# Substitutions in an antibody Fv against bacterial acylphosphatase

The target, bacterial acylphosphatase: MNEHNIHRLHVHVEGMVQGVGFRYFVLRSAQKLGLTGWVRNRYDGRVEVMAEGTLTSLNRLLQELRRGPQSSEVWNVDYQFEDARGDFERFSVLSTG

The starting Fv, numbered sequentially along each chain: VH: QVQLQESGPGLVKPSETLSLTCTVSGFSLKFYDAHWVRQAPGKGLEWLGVIDSNGTTLYNTPFTSRLTISVDTSKNQFSLKLSSVTAADTAVYYCARGEFGYLDHWGQGTLVTVSS VL: EIVLTQSPDFQSVTPKEKVTITCRASQSVGSFLHWYQQKPDQSPKLLIKHASTLESGIPSRFSGSGSGTDFTLTINSLEAEDAATYYCQQWIGGPMTFGQGTKLEIK

Predicted starting complex, target first:
């Protein structure tokens, strides 16, 4: 992977997004896009995503997050792009925090 | 020395497909994003889309049903196909290289006129 | 989609004067805002990347500042060859977008 083209995306998704397969939807999307990082539920009802990859793949992930899986309802997607650190070897589902 | 050069027909009939190729030198498409941007006469810049070094594409919303961007890294070329063109697609078409969210090298541009 | 709005659309300027062009984003882009110069009948040329970093080979009379939603391109002592259209650009919130452009002409 070309380190010059890698960025980090940190996202919080608000809505009816827990208990609807959202984390699995994110995992599948990230794997298809070649992204590394993680997804988890938050105790406040949000879904949190951390992803690293190319700007193109990260912007594609944002499109998927705004849509969500069929049984979800996404109200808001808060996000921030950052410089990548290269900290992740794969994309994982983490425990609720 | 980084160079990008657009090529293709300058005149396209309405309803047909606009097809352009960008030939690059001085860098490898394996490591850079490849973009298409256009500019209608007297107007501003309009981003069409990108294909990145992994082959992932992202197209600007108005063009998602008509636009295809592809790459051939062995030929140092990437291409644009825009189907079902109208007069509104008349523009100068630029190819450009990206890396960190900006476009650091641009082709000279090629005017494509859509006319009967 | 993040909309970039430049001001002014057009400015007639005198050589040696200081020129300021602004770009306002419809939502925060952090420092990920870039500036281009396009002279008549030429392709755009990258001037400033990441709000304030001058691209190699660009004269030091050009500078950029800002973060979040409000950005400024400054030409500190305008030269005749600076007559051009200037664009700001971002790509961190969906499709890549450009400002509508600011045309500078020499009086």
């Amino acid at each position: 992977m070309n380190e010059h083209n890698i960025h980090r995306l940190h996202v919080h998704v608000e809505g009816m997004v827990q208990g609807v397969g959202f984390r699995y939807f994110v995992l599948r999307s990230a794997q298809k896009l070649g992204l590394t990082g993680w997804v988890r539920n938050r105790y406040d009802g949000r879904v949190e995503v951390m992803a690293e990859g190319t700007l193109t793949s990260l912007n594609r992930l944002l499109q998927e997050l705004r849509r969500g899986p069929q049984s979800s309802e996404v109200w808001n997607v808060d996000y921030q792009f950052e410089d990548a650190r290269g900290d992740f070897e794969r994309f994982s589902v983490l425990s609720t925090g | 020395q980084v160079q990008l050069q657009e090529s293709g027909p300058g005149l396209v009939k309405p309803s047909e497909t606009l097809s352009l190729t960008c030939t690059v030198s001085g860098f490898s498409l394996k490591f850079y994003d490849a973009h298409w941007v256009r500019q209608a006469p007297g107007k501003g810049l309009e981003w069409l889309g990108v294909i990145d070094s992994n082959g992932t594409t992202l197209y600007n919303t108005p063009f998602t049903s008509r636009l295809t961007i592809s790459v051939d890294t062995s030929k140092n070329q990437f291409s644009l196909k825009l189907s079902s063109v109208t007069a509104a697609d008349t523009a100068v078409y630029y190819c450009a290289r990206g890396e960190f969210g900006y476009l650091d090298h641009w082709g000279q541009g090629t005017l494509v006129t859509v006319s009967s | 989609e993040i909309v970039l709005t430049q001001s002014p659309d057009f400015q007639s300027v005198t050589p040696k004067e200081k020129v300021t062009i602004t770009c306002r984003a419809s939502q925060s882009v952090g420092s990920f805002l870039h500036w281009y110069q396009q002279k008549p009948d030429q392709s755009p040329k990258l001037l400033i990347k990441h709000a304030s970093t001058l691209e190699s080979g660009i004269p030091s009379r050009f500078s950029g500042s800002g973060s979040g939603t409000d950005f400024t391109l400054t030409i500190n002592s305008l030269e005749a060859e600076d007559a051009a259209t200037y664009y700001c650009q971002q790509w961190i919130g969906g499709p890549m977008t450009f400002g509508q452009g600011t045309k500078l002409e020499i009086k």

All structures and outcomes described here were predicted by a model, and none was measured in an experiment.

## Trial 1: VH E99R

The substitution E99R in VH CDR3 left predicted binding about where it had been. VH Glu99 had only grazed target His4 and Asn5. The longer, positively charged arginine hydrogen-bonded to the backbone of target Glu3 and lay against Asn5, to which its own backbone also bonded. Elsewhere, VH Val50 lost its packing against target Thr56, which may have offset these gains. The starting design remained the running best.

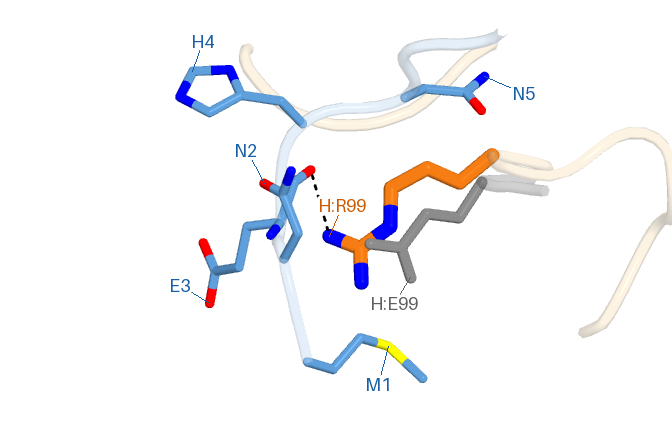
VH E99R beside target Glu3, His4 and Asn5, with the old side chain in gray, the new one in orange and target residues in blue. These views use one predicted model apiece and draw its polar contacts as dashes; the text goes by what most predictions agree on, which may be fewer bonds.

## Trial 2: VL G30R

With G30R in VL CDR1, the design came out behind in the prediction. VL Gly30 had made no lasting contact with the target, and the arginine variant could not be placed reliably, so contacts did not explain the loss. A large, charged side chain may have been hard to accommodate in this loop. Glycine stayed.

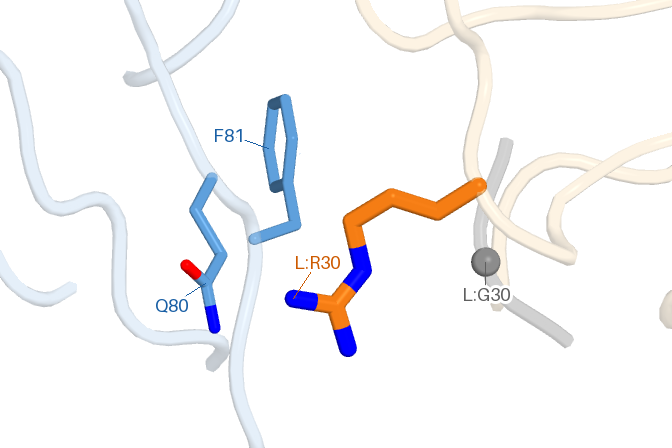
VL G30R with target Gln80 and Phe81.

## Trial 3: VL W91L

Predicted binding was weaker after W91L in VL CDR3. VL Trp91 had rested against Leu55 and Thr56 in a target helix, whereas the model found no convincing arrangement for the leucine variant. Leucine is also hydrophobic, but it probably could not cover the same surface as the broad, flat indole ring. Tryptophan was retained.

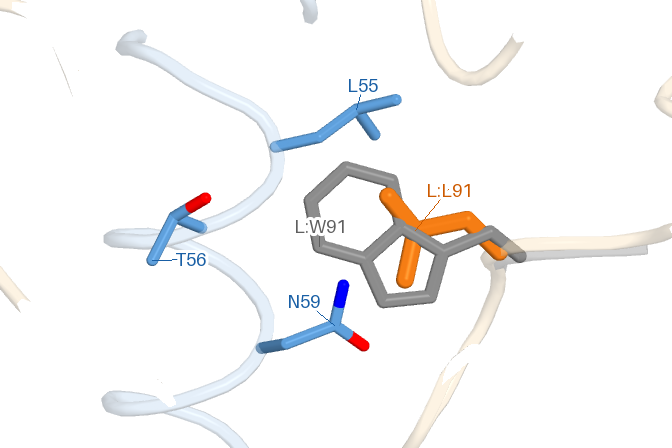
VL W91L with target Leu55, Thr56 and Asn59.

## Trial 4: VH D33I

Computed binding went down with D33I in VH CDR1. VH Asp33 had made only glancing contact with target Asn5 and Thr56, and the placement of the isoleucine variant was uncertain. Both target side chains are polar, so trading a hydrogen-bond acceptor for a branched hydrocarbon may have made a poorer match. The substitution was dropped.

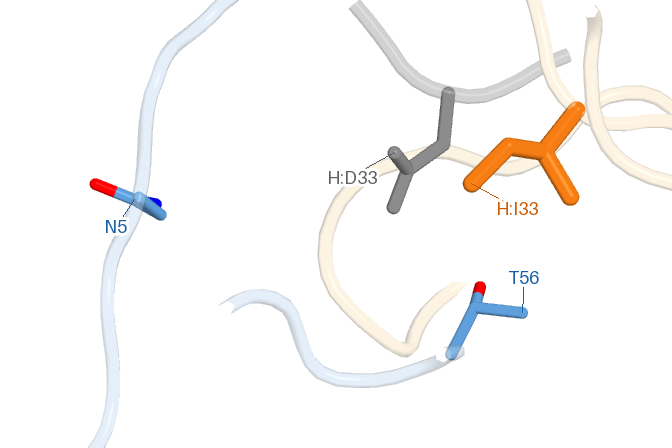
VH D33I with target Asn5 and Thr56.

## Trial 5: VH T56M

By the model, T56M in VH CDR2 made the Fv less likely to bind. VH Thr56 had packed against the target's own Thr56, and no dependable structure emerged with methionine. Threonine is short and branches at its beta carbon, so a long, flexible replacement may have been harder to settle at this site. The running best did not change.

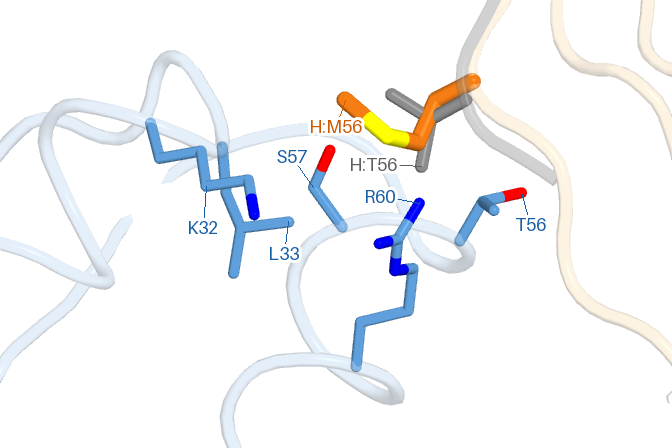
VH T56M with target Lys32, Leu33, Thr56, Ser57 and Arg60.

## Trial 6: VH L58W

L58W, also in VH CDR2, was predicted to destabilize the complex. VH Leu58 had leaned on target Arg60, which also hydrogen-bonded to the backbone of neighboring VH Thr57. The much larger tryptophan might have crowded this arrangement, although the modelled complex was too uncertain to show it. Leucine was kept.

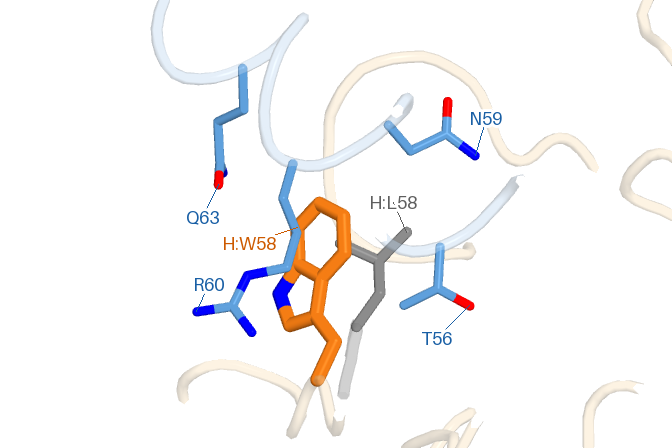
VH L58W with target Thr56, Asn59, Arg60 and Gln63.

## Trial 7: VH T56H

The VH T56H variant fell behind the running best in the prediction. Where threonine had touched target Thr56, histidine could not be assigned trustworthy contacts. Like methionine, it reaches farther than threonine and lacks a beta branch, which suggested that shape mattered here. The starting design was still the running best.

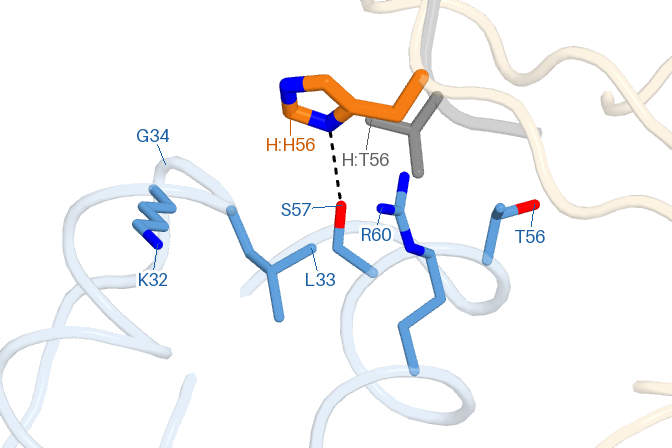
VH T56H with target Lys32, Leu33, Thr56, Ser57 and Arg60.

## Trial 8: VH G98D

Predicted binding became much stronger with G98D in VH CDR3. VH Gly98 had had no steady partner on the target, and the aspartate itself only brushed target Leu55. The larger changes lay elsewhere. VH Tyr32 now packed against target His4, and VH Asp33 hydrogen-bonded to both the backbone and the side chain of target Thr56. In exchange, VH Thr56 lost its packing on target Thr56, and the backbone of VL Gly94 lost its hydrogen bond to target Asn59.

Replacing glycine restricts a loop's backbone, so the aspartate may have acted indirectly, favoring a CDR3 shape that let VH CDR1 meet the target more closely. G98D was carried forward.

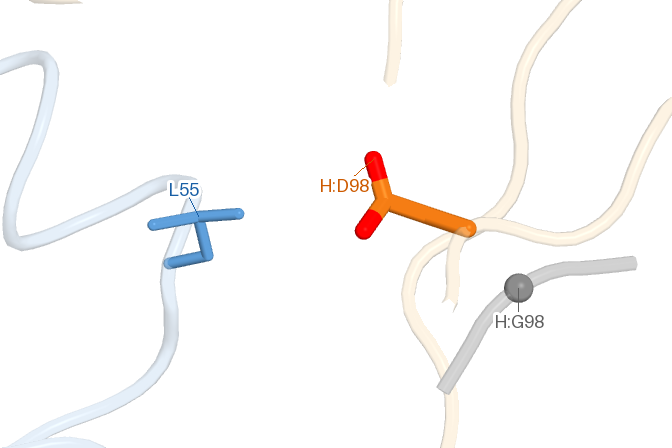
VH G98D with target Leu55.

## Trial 9: VH G101S

Adding G101S in the same loop raised computed binding further. VH Ser101, like the glycine before it, made only slight contact with target Leu55, so the contacts offered no explanation. A small side chain may have steadied the loop without demanding much room. The running best now carried VH G98D and G101S.

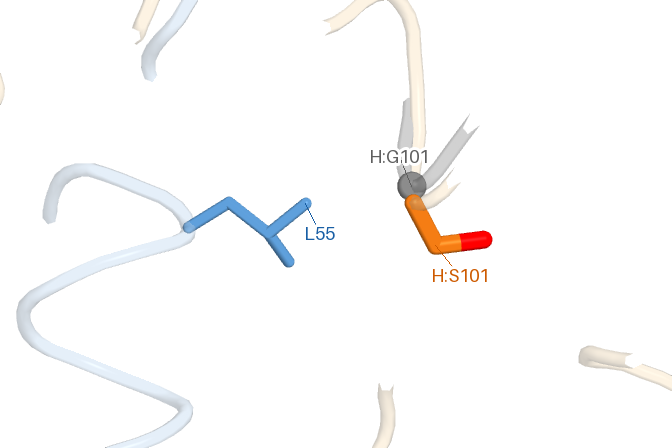
VH G101S with target Leu55.

## Trial 10: VH F31Y

F31Y in VH CDR1 came out about level with the running best in the prediction. In that design, VH Phe31 only skimmed target Glu3, His4 and Asn5. Tyrosine, which adds a hydroxyl to the ring, packed against Glu3 and formed a backbone-to-backbone hydrogen bond with Asn5. As with VH E99R, closer contact with the target's N-terminal stretch brought no clear benefit, perhaps because holding a chain end in place costs entropy. The substitution was not kept.

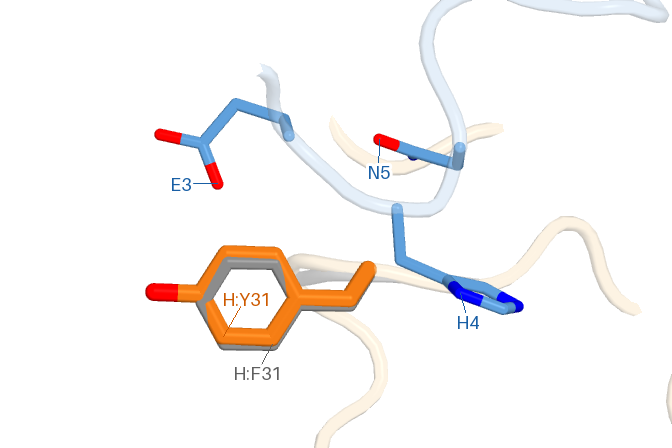
VH F31Y with target Glu3, His4 and Asn5.

## Trial 11: VL I92T

Computed binding fell sharply with I92T in VL CDR3. VL Ile92 had nestled against target Leu62, Tyr79 and Phe81, while its backbone hydrogen-bonded to target Arg66. Threonine engaged only Tyr79, through packing and through backbone and side-chain hydrogen bonds. VL Phe32 also lost its packing against that tyrosine. The new polar bonds apparently could not make up for leaving much of a hydrophobic patch uncovered. Isoleucine stayed.

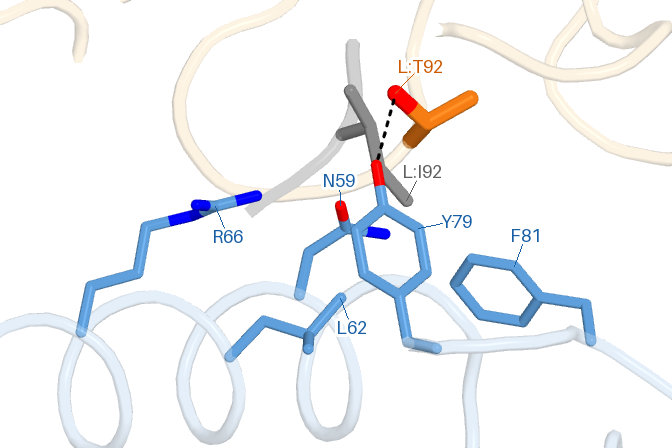
VL I92T with target Asn59, Leu62, Arg66, Tyr79 and Phe81.

## Trial 12: VL G93S

G93S in VL CDR3 was predicted to destabilize the complex greatly. The backbone of VL Gly93 had hydrogen-bonded to target Asn59. Serine bonded to target Arg66 instead, and the backbone of VL Gly94 took over Asn59. Meanwhile, VL Ile92 lost both its packing on target Leu62 and its backbone bond to Arg66, and VL Phe32 no longer packed against target Tyr79. Even a small side chain seemed to shift the loop at its neighbors' expense, and the substitution was discarded.

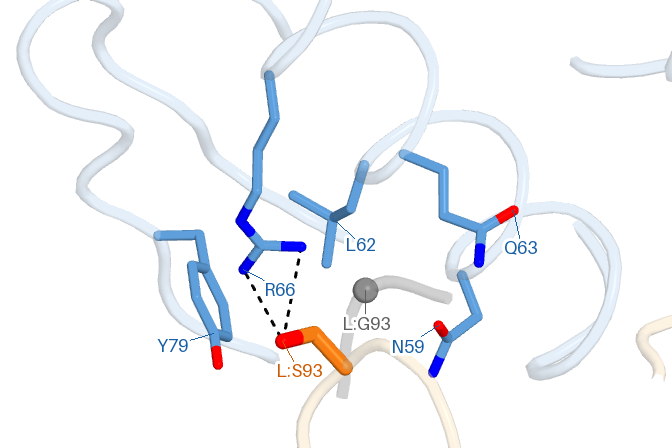
VL G93S with target Asn59, Leu62, Gln63, Arg66 and Tyr79.

## Trial 13: VL G94A

With the adjacent substitution VL G94A, the Fv was far less likely to bind, by the model. Glycine had lightly touched target Asn59 and Gln63, and alanine was just as loosely in touch with Asn59 and Arg66. VH Tyr32 gained a hydrogen bond to target His4, but the packing of VL Phe32 on target Tyr79 and of VL Ile92 on target Leu62 again disappeared. The loop probably needed glycine's small size or backbone freedom here too. The running best was unchanged.

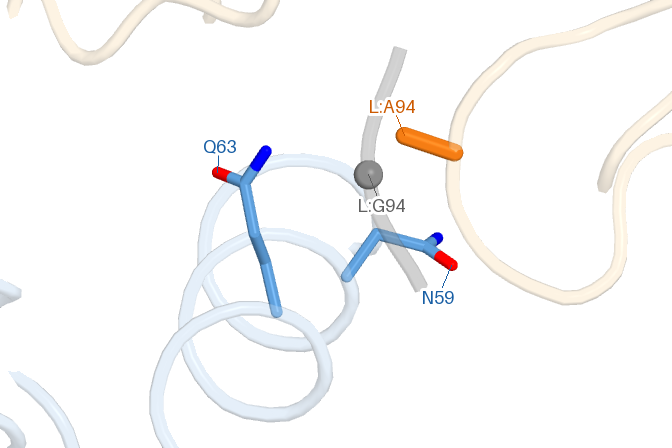
VL G94A with target Asn59 and Gln63.

## Trial 14: VL V29M

V29M in VL CDR1 weakened predicted binding. Valine and methionine both sat at the fringe of target Tyr79, but with methionine, nearby VL Phe32 lost its packing against that ring. The longer side chain may have altered the loop that presented Phe32 to the target. Valine was retained.

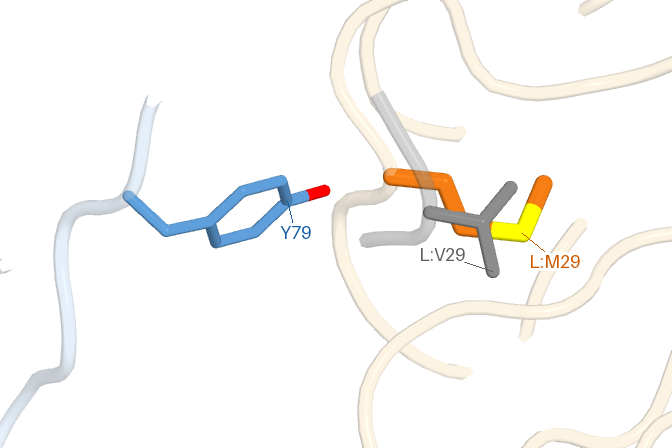
VL V29M with target Tyr79.

## Trial 15: VH T56I

The design with T56I in VH CDR2 came out ahead in the prediction. In the running best, VH Thr56 made only faint contact with target Leu33, Thr56, Ser57 and Arg60. Isoleucine packed against Arg60, plausibly along the nonpolar part of its side chain. Unlike methionine and histidine, it kept threonine's beta branch while adding hydrophobic surface. Those two had been tried before VH G98D and G101S, however, so the background may also have mattered. T56I was carried forward.

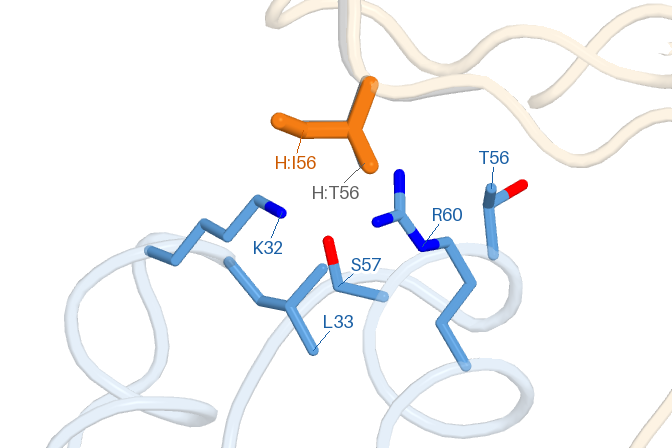
VH T56I with target Lys32, Leu33, Thr56, Ser57 and Arg60.

## The final design: VH T56I, G98D and G101S

The best design overall: VH: QVQLQESGPGLVKPSETLSLTCTVSGFSLKFYDAHWVRQAPGKGLEWLGVIDSNGITLYNTPFTSRLTISVDTSKNQFSLKLSSVTAADTAVYYCARDEFSYLDHWGQGTLVTVSS VL: EIVLTQSPDFQSVTPKEKVTITCRASQSVGSFLHWYQQKPDQSPKLLIKHASTLESGIPSRFSGSGSGTDFTLTINSLEAEDAATYYCQQWIGGPMTFGQGTKLEIK

It combined these VH substitutions with an unchanged VL. Its predicted binding was much stronger than that of the starting Fv, and its interface was modelled with confidence.

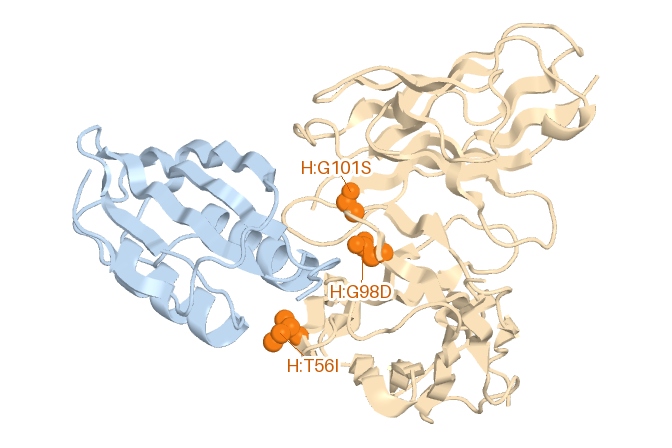
The whole final complex, with the target in pale blue, the Fv in pale orange and the side chains from VH T56I, G98D and G101S as orange spheres.

## What the predictions favored against this target

The favored interface centered on the target helix running from Leu55 to Arg66. At its start, short acidic side chains supplied hydrogen bonds, VH Asp33 to target Thr56 and VH Asp52 to target Thr54 and Ser57. Nonpolar side chains lay alongside, with VH Val50 on target Thr56, VH Ile56 and Leu58 on target Arg60, and the large ring of VL Trp91 across target Leu55, Thr56 and Asn59.

The adjoining target patch of Leu62, Tyr79 and Phe81 favored hydrophobic partners, namely VL Ile92 together with the aromatic VL Phe32 and VH Phe100. Residues with little packing of their own mattered too: the predictions preferred aspartate at VH 98 and serine at VH 101 to glycine, yet preferred glycine at VL 93 and 94.

The predictions argued against shrinking VL Trp91, making VL Ile92 polar, making VH Asp33 hydrophobic, or adding bulk at VL 29, VL 30 or VH 58. At VH 56, they favored a compact, beta-branched side chain. Extra contacts with the target's N-terminal stretch from VH 31 or 99 brought no clear predicted gain, and new hydrogen bonds did not compensate when packing on target Leu62 and Tyr79 was disturbed.